# Fitting an antibody to a DnaT-like domain

How does an antibody grip a surface where acidic side chains, exposed backbone and small hydrophobic patches lie side by side? Covering the hydrophobic patches is generally favorable, but any polar group buried along with them loses its water and needs a new partner. That is the problem posed by this site on a bacterial DnaT-like ssDNA-binding domain-containing protein.

Target sequence: MFADFEPQEQALHTQLKIAGLPADALTPELLSGFKGFFVAKTSVLDTAAGWCFKLAGWIKRERAAAASSAEPEGESGVND

Starting antibody Fv: VH: EVKLLESGPGLVAPSESLSITCTISGFDISLERISWIRQPPGKGLEWLGVITFLGTEYFNSLFKSRLSITRDNSKSQVFLEMDSLQTDDTAMYYCAKDTSKVGMSYWGQGTSVTVSS VL: EIVMTQSPKFMSTSIGDRVNITCKATQNVNKYLTWYQQKPGQSPQALIFLANRRFTGVPARFTGSGSGTDFTLTINNVKSEDLADYFCLQHFDLPYTFGSGTKLEIK

A model of the two together, with the target as the first chain:
């Protein structure tokens, strides 16, 4: 993976939909974490579409992890 | 404090182009998605398109050939361009912060655009 | 494109009543359904997000339910300030689409 990786967003949106995630699920933080994990793994090779598949899986795992560490009863006042 | 403010021409002649500026404060637009929505008088809401934090544009297919969304991150501004306006393009035009949990979470006050000869 | 069918189009009710507004999607939108309130002369404001979570400052008498394709906004104990138009939005898949709206009037 290159340090300057940017997902083809149409391909990503297809993978997000398959994974049951909304089209706007990618955040700068999720992209940065994904790139940080894979940049050092130079032996991992994939197509542009394959990277979008991996990224959608990454987003799904990170959102599941965030939900399981759910916040206290502060849902009133929760803004994105 | 999150704030979005639309500024447009008010009155546009038929077949002319529309340009609306969304001026934003309270968040960094380079990290966010901004959607454009319109509302014809007495009618419902129509989603027009979005610009993502990566700069990718997506449009409602009904308007795709007529729309452009651009931004200037250094000025904290997002721009809507629409070509070939007709009278049925008369509406209130809004920009909104688009977020994954809420969709359009914060809206501007809107700017009224009337297309009339 | 996912079509959102919202009903009723118009509802006239009395203070203290319970109101149900429904949105039905032509495809699964999971929980990515937001309800908006638009009072006369104002921009829309978020009421309910993720199908059933209240936005900041929204009274507990507003509740949302459903997932997938069938969604309901319930207003318990309607008050005069609830005079507004109500819209659903799906933001699961592009293009994002709104329901056609419900105008709530108070008798």
């Amino acid at each position: 993976m290159f340090a300057d990786f940017e997902p083809q967003e149409q391909a990503l949106h297809t993978q997000l939909k398959i994974a049951g995630l909304p089209a706007d699920a990618l955040t700068p933080e999720l992209l940065s974490g994904f790139k940080g994990f894979f940049v050092a793994k130079t032996s991992v090779l994939d197509t542009a579409a394959g990277w979008c598949f991996k990224l959608a899986g990454w987003i799904k795992r990170e959102r599941a992890a965030a939900a399981s560490s759910a916040e206290p009863e502060g849902e009133s006042g929760v803004n994105d | 404090e999150v704030k979005l403010l639309e500024s447009g021409p008010g009155l546009v002649a038929p077949s002319e182009s529309l340009s609306i500026t969304c001026t934003i404060s309270g968040f960094d637009i380079s990290l966010e998605r901004i959607s454009w929505i319109r509302q014809p008088p007495g009618k419902g809401l129509e989603w027009l398109g979005v610009i993502t934090f990566l700069g990718t544009e997506y449009f409602n297919s009904l308007f795709k050939s007529r729309l452009s969304i651009t931004r200037d991150n250094s000025k904290s501004q997002v721009f809507l361009e629409m070509d070939s306006l007709q009278t049925d393009d008369t509406a209130m035009y809004y920009c909104a912060k688009d977020t994954s949990k809420v969709g359009m979470s914060y809206w501007g006050q809107g700017t009224s655009v009337t297309v009339s000869s | 494109e996912i079509v959102m069918t919202q009903s009723p189009k118009f509802m006239s009710t009395s203070i203290g009543d319970r109101v149900n507004i429904t949105c039905k999607a032509t495809q699964n939108v999971n929980k990515y359904l937001t309800w908006y309130q638009q009072k006369p002369g104002q921009s829309p404001q978020a009421l309910i997000f993720l199908a059933n979570r209240r936005f900041t400052g929204v009274p507990a008498r507003f509740t949302g339910s459903g997932s997938g394709t069938d969604f309901t906004l319930t207003i318990n104990n309607v008050k005069s300030e609830d005079l507004a138009d109500y819209f659903c939005l799906q933001h699961f898949d592009l293009p994002y689409t709104f329901g056609s709206g419900t105008k709530l009037e108070i008798k």

Antibody residues are marked VH or VL and numbered sequentially along each chain. All structures and binding outcomes here are computational estimates, and none has been measured. Each candidate is compared with the parent sequence, the best design up to that point.

## 1. VH Phe53→Met / VL Arg54→Trp

Q: VH Phe53 rests on target Leu26, Thr27 and Pro28, while VL Arg54 has no consistent partner. What happens with methionine and tryptophan in their places?

A: Predicted binding is far weaker, and no reliable pose emerges. Flexible methionine may cover that patch less well than a flat ring, though the tryptophan could also be responsible.

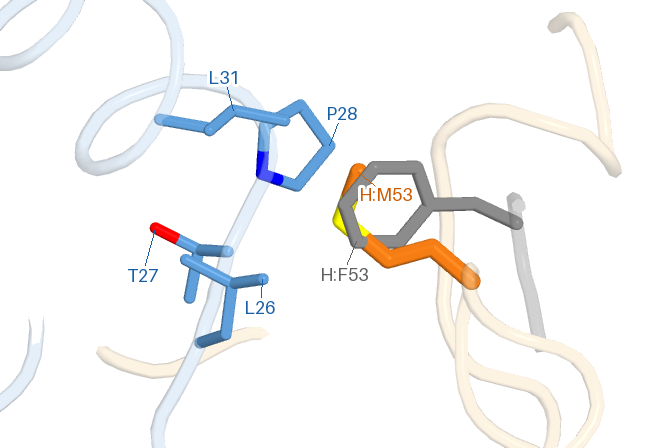
VH Phe53→Met near target Leu26, Thr27, Pro28 and Leu31, with the old side chain gray, the new one orange and target residues blue. In every panel, a dashed line is a polar contact in that particular model; some don't hold up in repeat predictions, and the text doesn't count them.

## 2. VH Leu31→Lys / VH Tyr58→Phe

Q: VH Leu31 touches target Pro28. VH Tyr58 lies against target His13 and hydrogen-bonds to the Gln10 backbone. What comes of adding a charge at one and removing the hydroxyl from the other?

A: This candidate scores above the start and becomes the parent sequence. VH Lys31 still touches Pro28, VH Phe58 contacts target Glu9, Gln10 and His13, and VH Phe53 and Leu54 now reach target Leu31. VL Phe92 loses target Lys17. Better VH packing may explain the gain, but neither mutation can be credited alone.

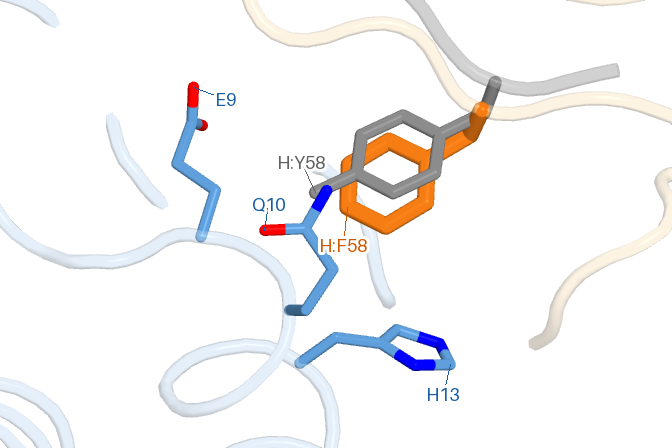
VH Tyr58→Phe beside target Glu9, Gln10 and His13.

## 3. VH Arg33→Asn

Q: VH Arg33 lies against target Asp24. How does a short, neutral amide compare?

A: It scores far below the parent sequence, with no dependable model of the complex. Arginine's reach and positive charge probably both matter beside this carboxylate.

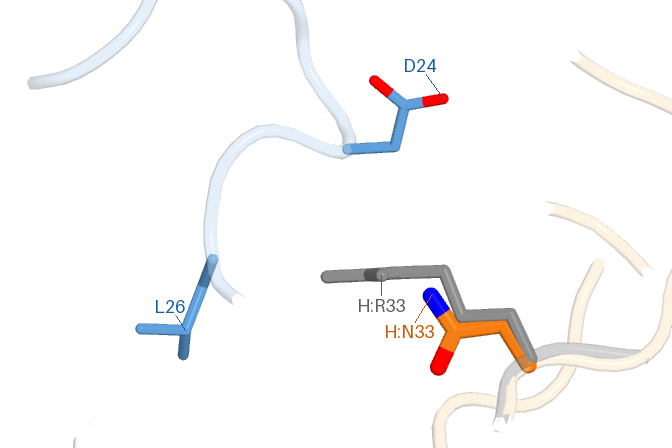
VH Arg33→Asn near target Asp24 and Leu26, with the variant laid onto the earlier design's pose.

## 4. VL Arg54→Lys

Q: VL Arg54 now grazes target Glu75. Does it matter which positive side chain sits here?

A: Predicted binding is essentially unchanged, so arginine stays. Lysine finds no lasting contact, as suits a position at the edge of the interface.

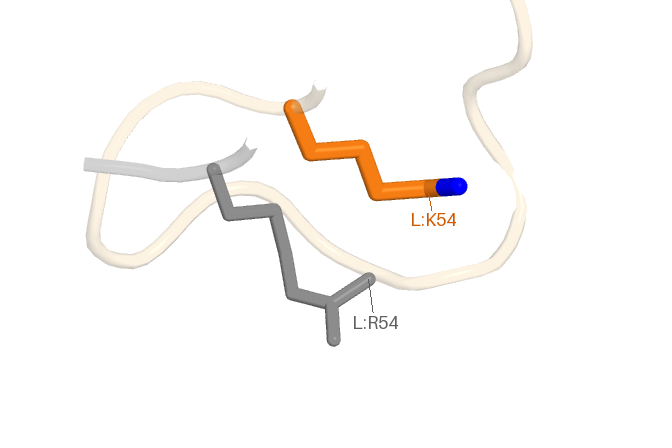
VL Arg54→Lys, with no target residue close enough to be drawn.

## 5. VH Lys101→Ser

Q: In CDR-H3, VH Lys101 only brushes target Asn79. What does a small serine do here?

A: Predicted binding is stronger, and the mutation is kept. The backbone of VH Ser101 hydrogen-bonds to both the backbone and side chain of target Asp24, and the serine also bonds to target Arg63. Neighboring VH Ser100 gains bonds to the target backbone at Asp24 and Ala25. The smaller residue seems to let the loop settle against these polar groups.

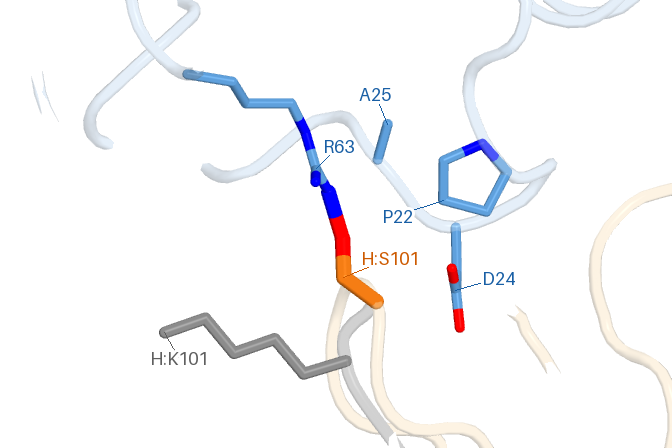
VH Lys101→Ser near target Pro22, Asp24, Ala25 and Arg63, with the old binder laid onto the new pose.

## 6. VH Ser100→Pro

Q: VH Ser100 bonds to the backbone of target Asp24 and Ala25. What if proline stiffens the loop at this point?

A: The candidate falls far below the parent sequence and cannot be placed with confidence. Proline has neither a hydroxyl nor a backbone NH, so it likely removes hydrogen bonds and may also distort the loop.

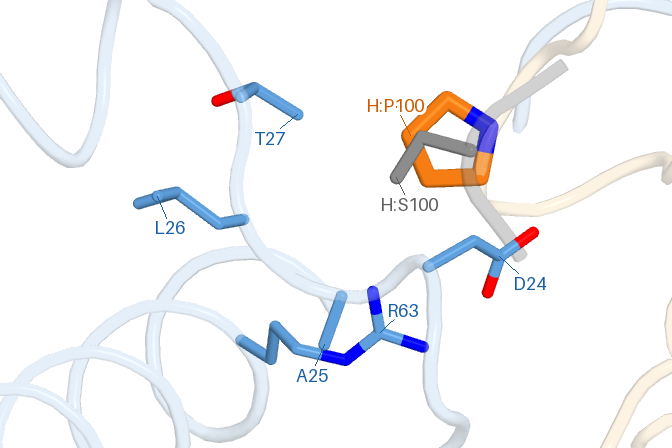
VH Ser100→Pro beside target Asp24, Ala25, Leu26, Thr27 and Arg63.

## 7. VH Arg33→Gln / VL Leu94→Arg

Q: VH Arg33 contacts target Asp24 and bonds to the Leu26 backbone, while VL Leu94 touches target His13 and Ala23. What follows when VH loses an arginine and VL gains one?

A: Predicted binding is much weaker. VH Gln33 bonds to Asp24, and VL Arg94 keeps leucine's neighbors while adding a bond to the Ala23 backbone. However, the Leu26 bond disappears, as does much of the hydrogen bonding from VH Ser100 and Ser101. Candidate 3 makes the loss of VH Arg33 a likely cause, without clearing the VL mutation.

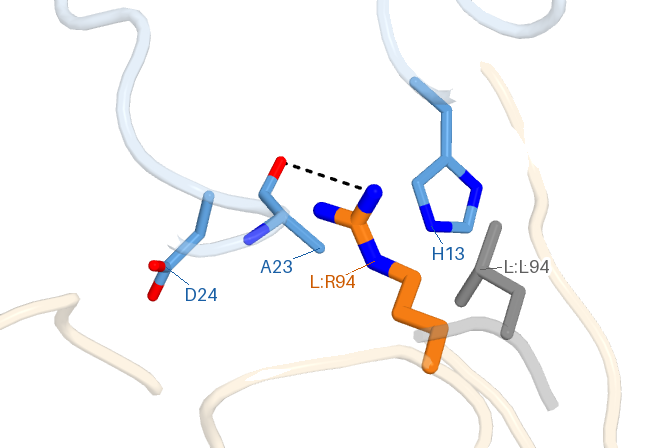
VL Leu94→Arg near target His13, Ala23 and Asp24.

## 8. VH Leu54→Phe / VL Arg54→Leu

Q: VH Leu54 sits among target Glu6, Pro7, Glu9 and Leu31, and VL Arg54 skims target Gly77, Val78 and Asn79. How do a larger ring and an uncharged leucine fare?

A: Together they score far below the parent sequence, leaving the pose uncertain. Phenylalanine may be too bulky for the space leucine fills, although the VL mutation's effect cannot be separated out.

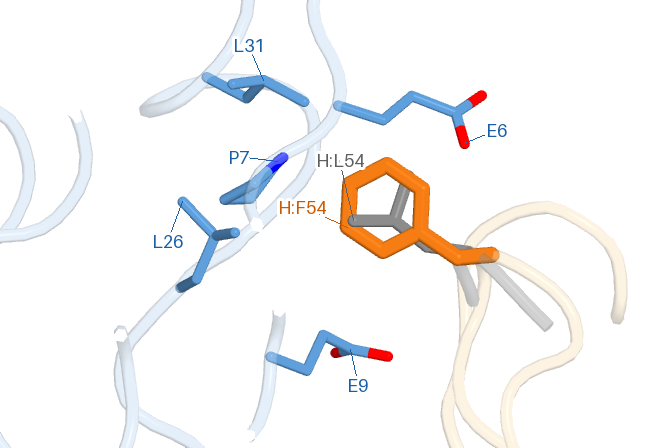
VH Leu54→Phe among target Glu6, Pro7, Glu9, Leu26 and Leu31.

## 9. VH Asp98→Gln

Q: VH Asp98 lies close to target Asp24. What changes with a longer, neutral side chain?

A: Predicted binding strengthens, giving a new parent sequence. VH Gln98 and VL Tyr96 both hydrogen-bond to Asp24, and VH Arg33 forms a salt bridge with it. Replacing like-charge repulsion with a hydrogen-bond donor apparently outweighs the loss of some bonds from VH Ser100 and Ser101.

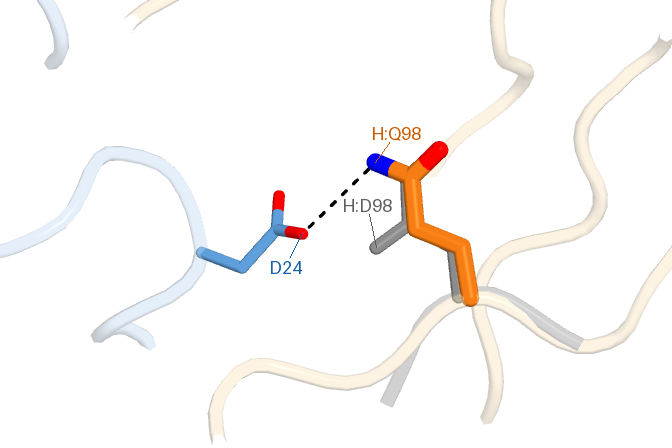
VH Asp98→Gln beside target Asp24.

## 10. VH Phe58→Trp

Q: VH Phe58 lies along a target helix at Glu9, Gln10 and His13. What does a broader ring do?

A: It scores below the parent sequence. Tryptophan touches the same residues, but VH Leu54 loses target Leu31, VL Leu94 loses target His13, and the VH Arg33 salt bridge breaks. The extra bulk may shift the antibody's seating.

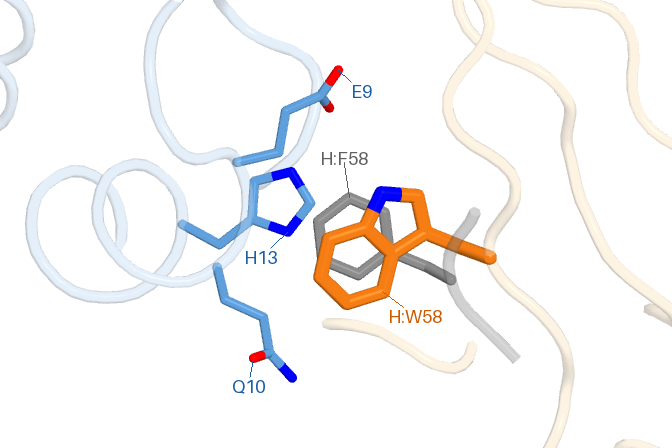
VH Phe58→Trp against target Glu9, Gln10 and His13.

## 11. VH Thr56→Ile / VH Ser101→Tyr

Q: VH Thr56 hydrogen-bonds to target Glu9, while VH Ser101 by now only grazes target Glu73, Gly74 and Glu75. What is the effect of larger, more hydrophobic residues at both?

A: Predicted binding is weaker. VH Tyr101 reaches target Arg63, and VH Ile56 touches Glu9 without bonding to it. VH Thr52 also lets go of Glu9, and the VH Arg33 salt bridge is lost. Depriving Glu9 of its hydroxyl partners is a plausible cost, though the tyrosine may contribute.

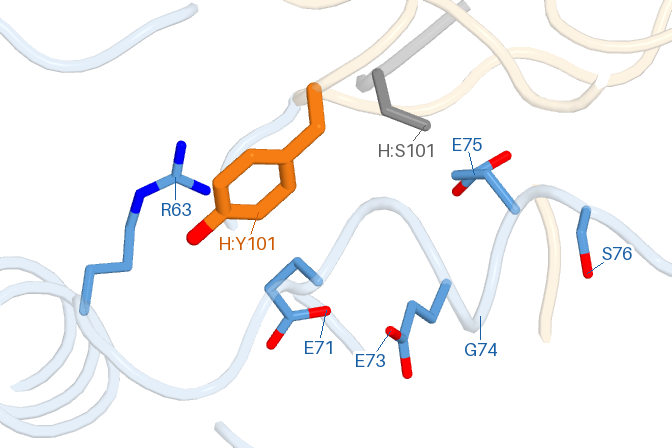
VH Ser101→Tyr near target Arg63, Glu71 and Glu73 through Ser76.

## 12. VH Thr52→Arg / VH Thr99→Ser

Q: VH Thr52 hydrogen-bonds to target Glu9, and VH Thr99 rests on target Glu75. What happens when the first becomes positive and the second loses a methyl group?

A: The pair scores below the parent sequence. VH Arg52 does form a salt bridge with Glu9, but VH Leu54 and Phe58 lose contact with that residue, and VH Arg33 loses its bridge to target Asp24. VH Ser99 scarcely reaches Asp24. Arginine may crowd its neighbors, though either mutation could carry the cost.

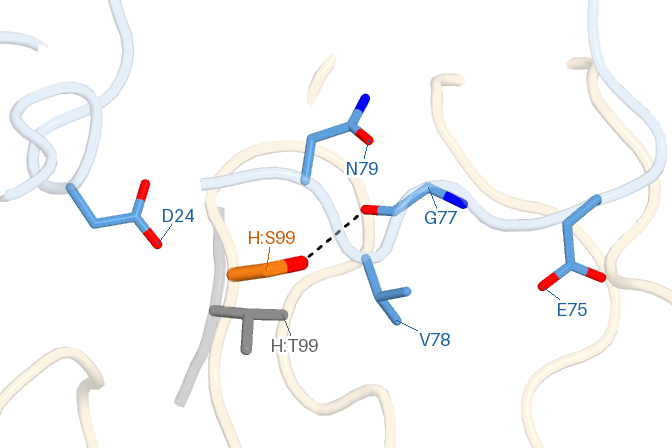
VH Thr99→Ser near target Asp24, Glu75, Gly77, Val78 and Asn79.

## 13. VL Phe55→Ile

Q: VL Phe55 contacts Val78 in the target's tail. How does a branched aliphatic side chain compare?

A: The candidate scores about level with the parent sequence and is not kept. Isoleucine only skims target Glu75, Ser76 and Gly77, suggesting that the Val78 contact adds little.

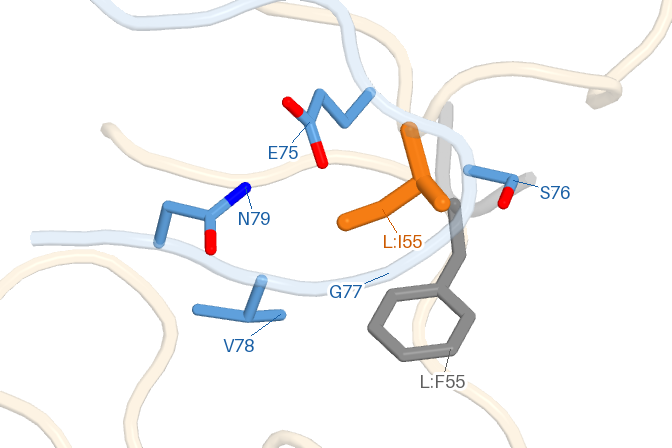
VL Phe55→Ile beside target Glu75 through Asn79.

## 14. VH Phe53→Leu / VL Phe92→Ile

Q: VH Phe53 covers target Leu26, Thr27 and Pro28. VL Phe92 covers target Gly20, Leu21 and Pro22 and bonds backbone to backbone with Ala23. What if both become aliphatic?

A: Predicted binding drops sharply. VH Leu53 retains only Pro28, and VL Ile92 only the backbone bond. Hydrophobicity alone seems insufficient where broad rings spanned the target loop, though each mutation's share is unknown.

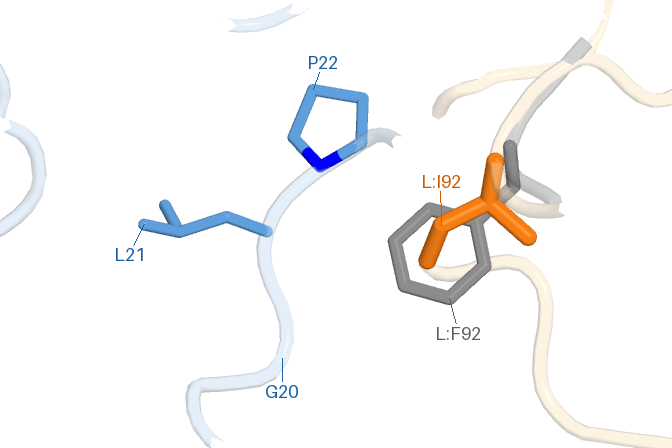
VL Phe92→Ile near target Gly20, Leu21 and Pro22.

## 15. VH Ser105→Ile

Q: VH Ser105 makes glancing contact with target Glu75. What does isoleucine do here?

A: Predicted binding stays about the same, and the parent sequence stands. Isoleucine has no persistent target contact, so this position probably lies outside the working interface.

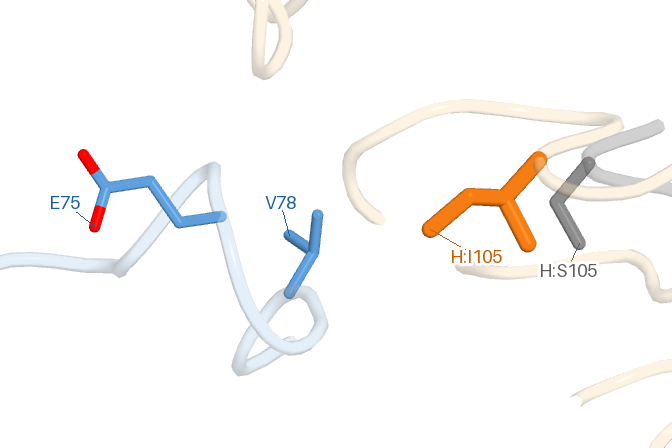
VH Ser105→Ile near target Glu75 and Val78.

## The resulting design

The best design is candidate 9, carrying VH Leu31→Lys/Tyr58→Phe/Asp98→Gln/Lys101→Ser with VL unchanged. It scores far above the start, and its interface is predicted with confidence.

Final sequence: VH: EVKLLESGPGLVAPSESLSITCTISGFDISKERISWIRQPPGKGLEWLGVITFLGTEFFNSLFKSRLSITRDNSKSQVFLEMDSLQTDDTAMYYCAKQTSSVGMSYWGQGTSVTVSS VL: EIVMTQSPKFMSTSIGDRVNITCKATQNVNKYLTWYQQKPGQSPQALIFLANRRFTGVPARFTGSGSGTDFTLTINNVKSEDLADYFCLQHFDLPYTFGSGTKLEIK

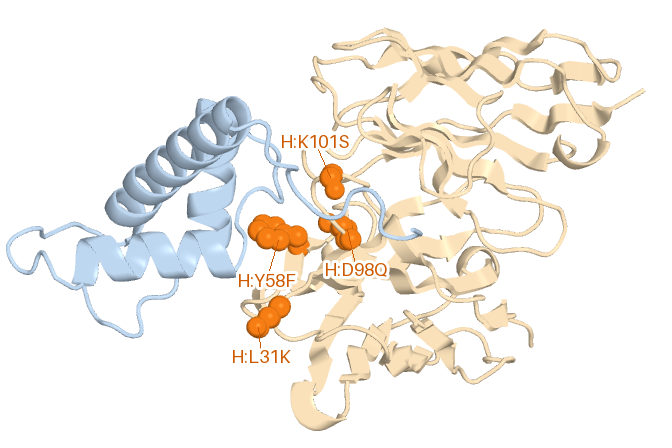
The whole final complex, with the target pale blue, the binder pale orange and side chains that differ from the start as orange spheres.

## What does this target want?

The predictions favor surrounding target Asp24 with positive charge and hydrogen-bond donors: VH Arg33, VH Gln98 and VL Tyr96, with small serines at VH 100 and 101. Around target Glu9, they favor the compact hydroxyls of VH Thr52 and Thr56.

For packing, they favor rings at VH 53 and VL 92 on either side of Asp24, leucine at VH 54, and phenylalanine over tryptophan at VH 58, although several of these preferences rest on paired mutations. Single changes facing the target's tail make little predicted difference.

The predictions disfavor an acid at VH 98, proline at VH 100, loss of VH Arg33, and extra bulk where CDR-H2 already fits. A new hydrogen bond or salt bridge must be weighed against the contacts lost with it.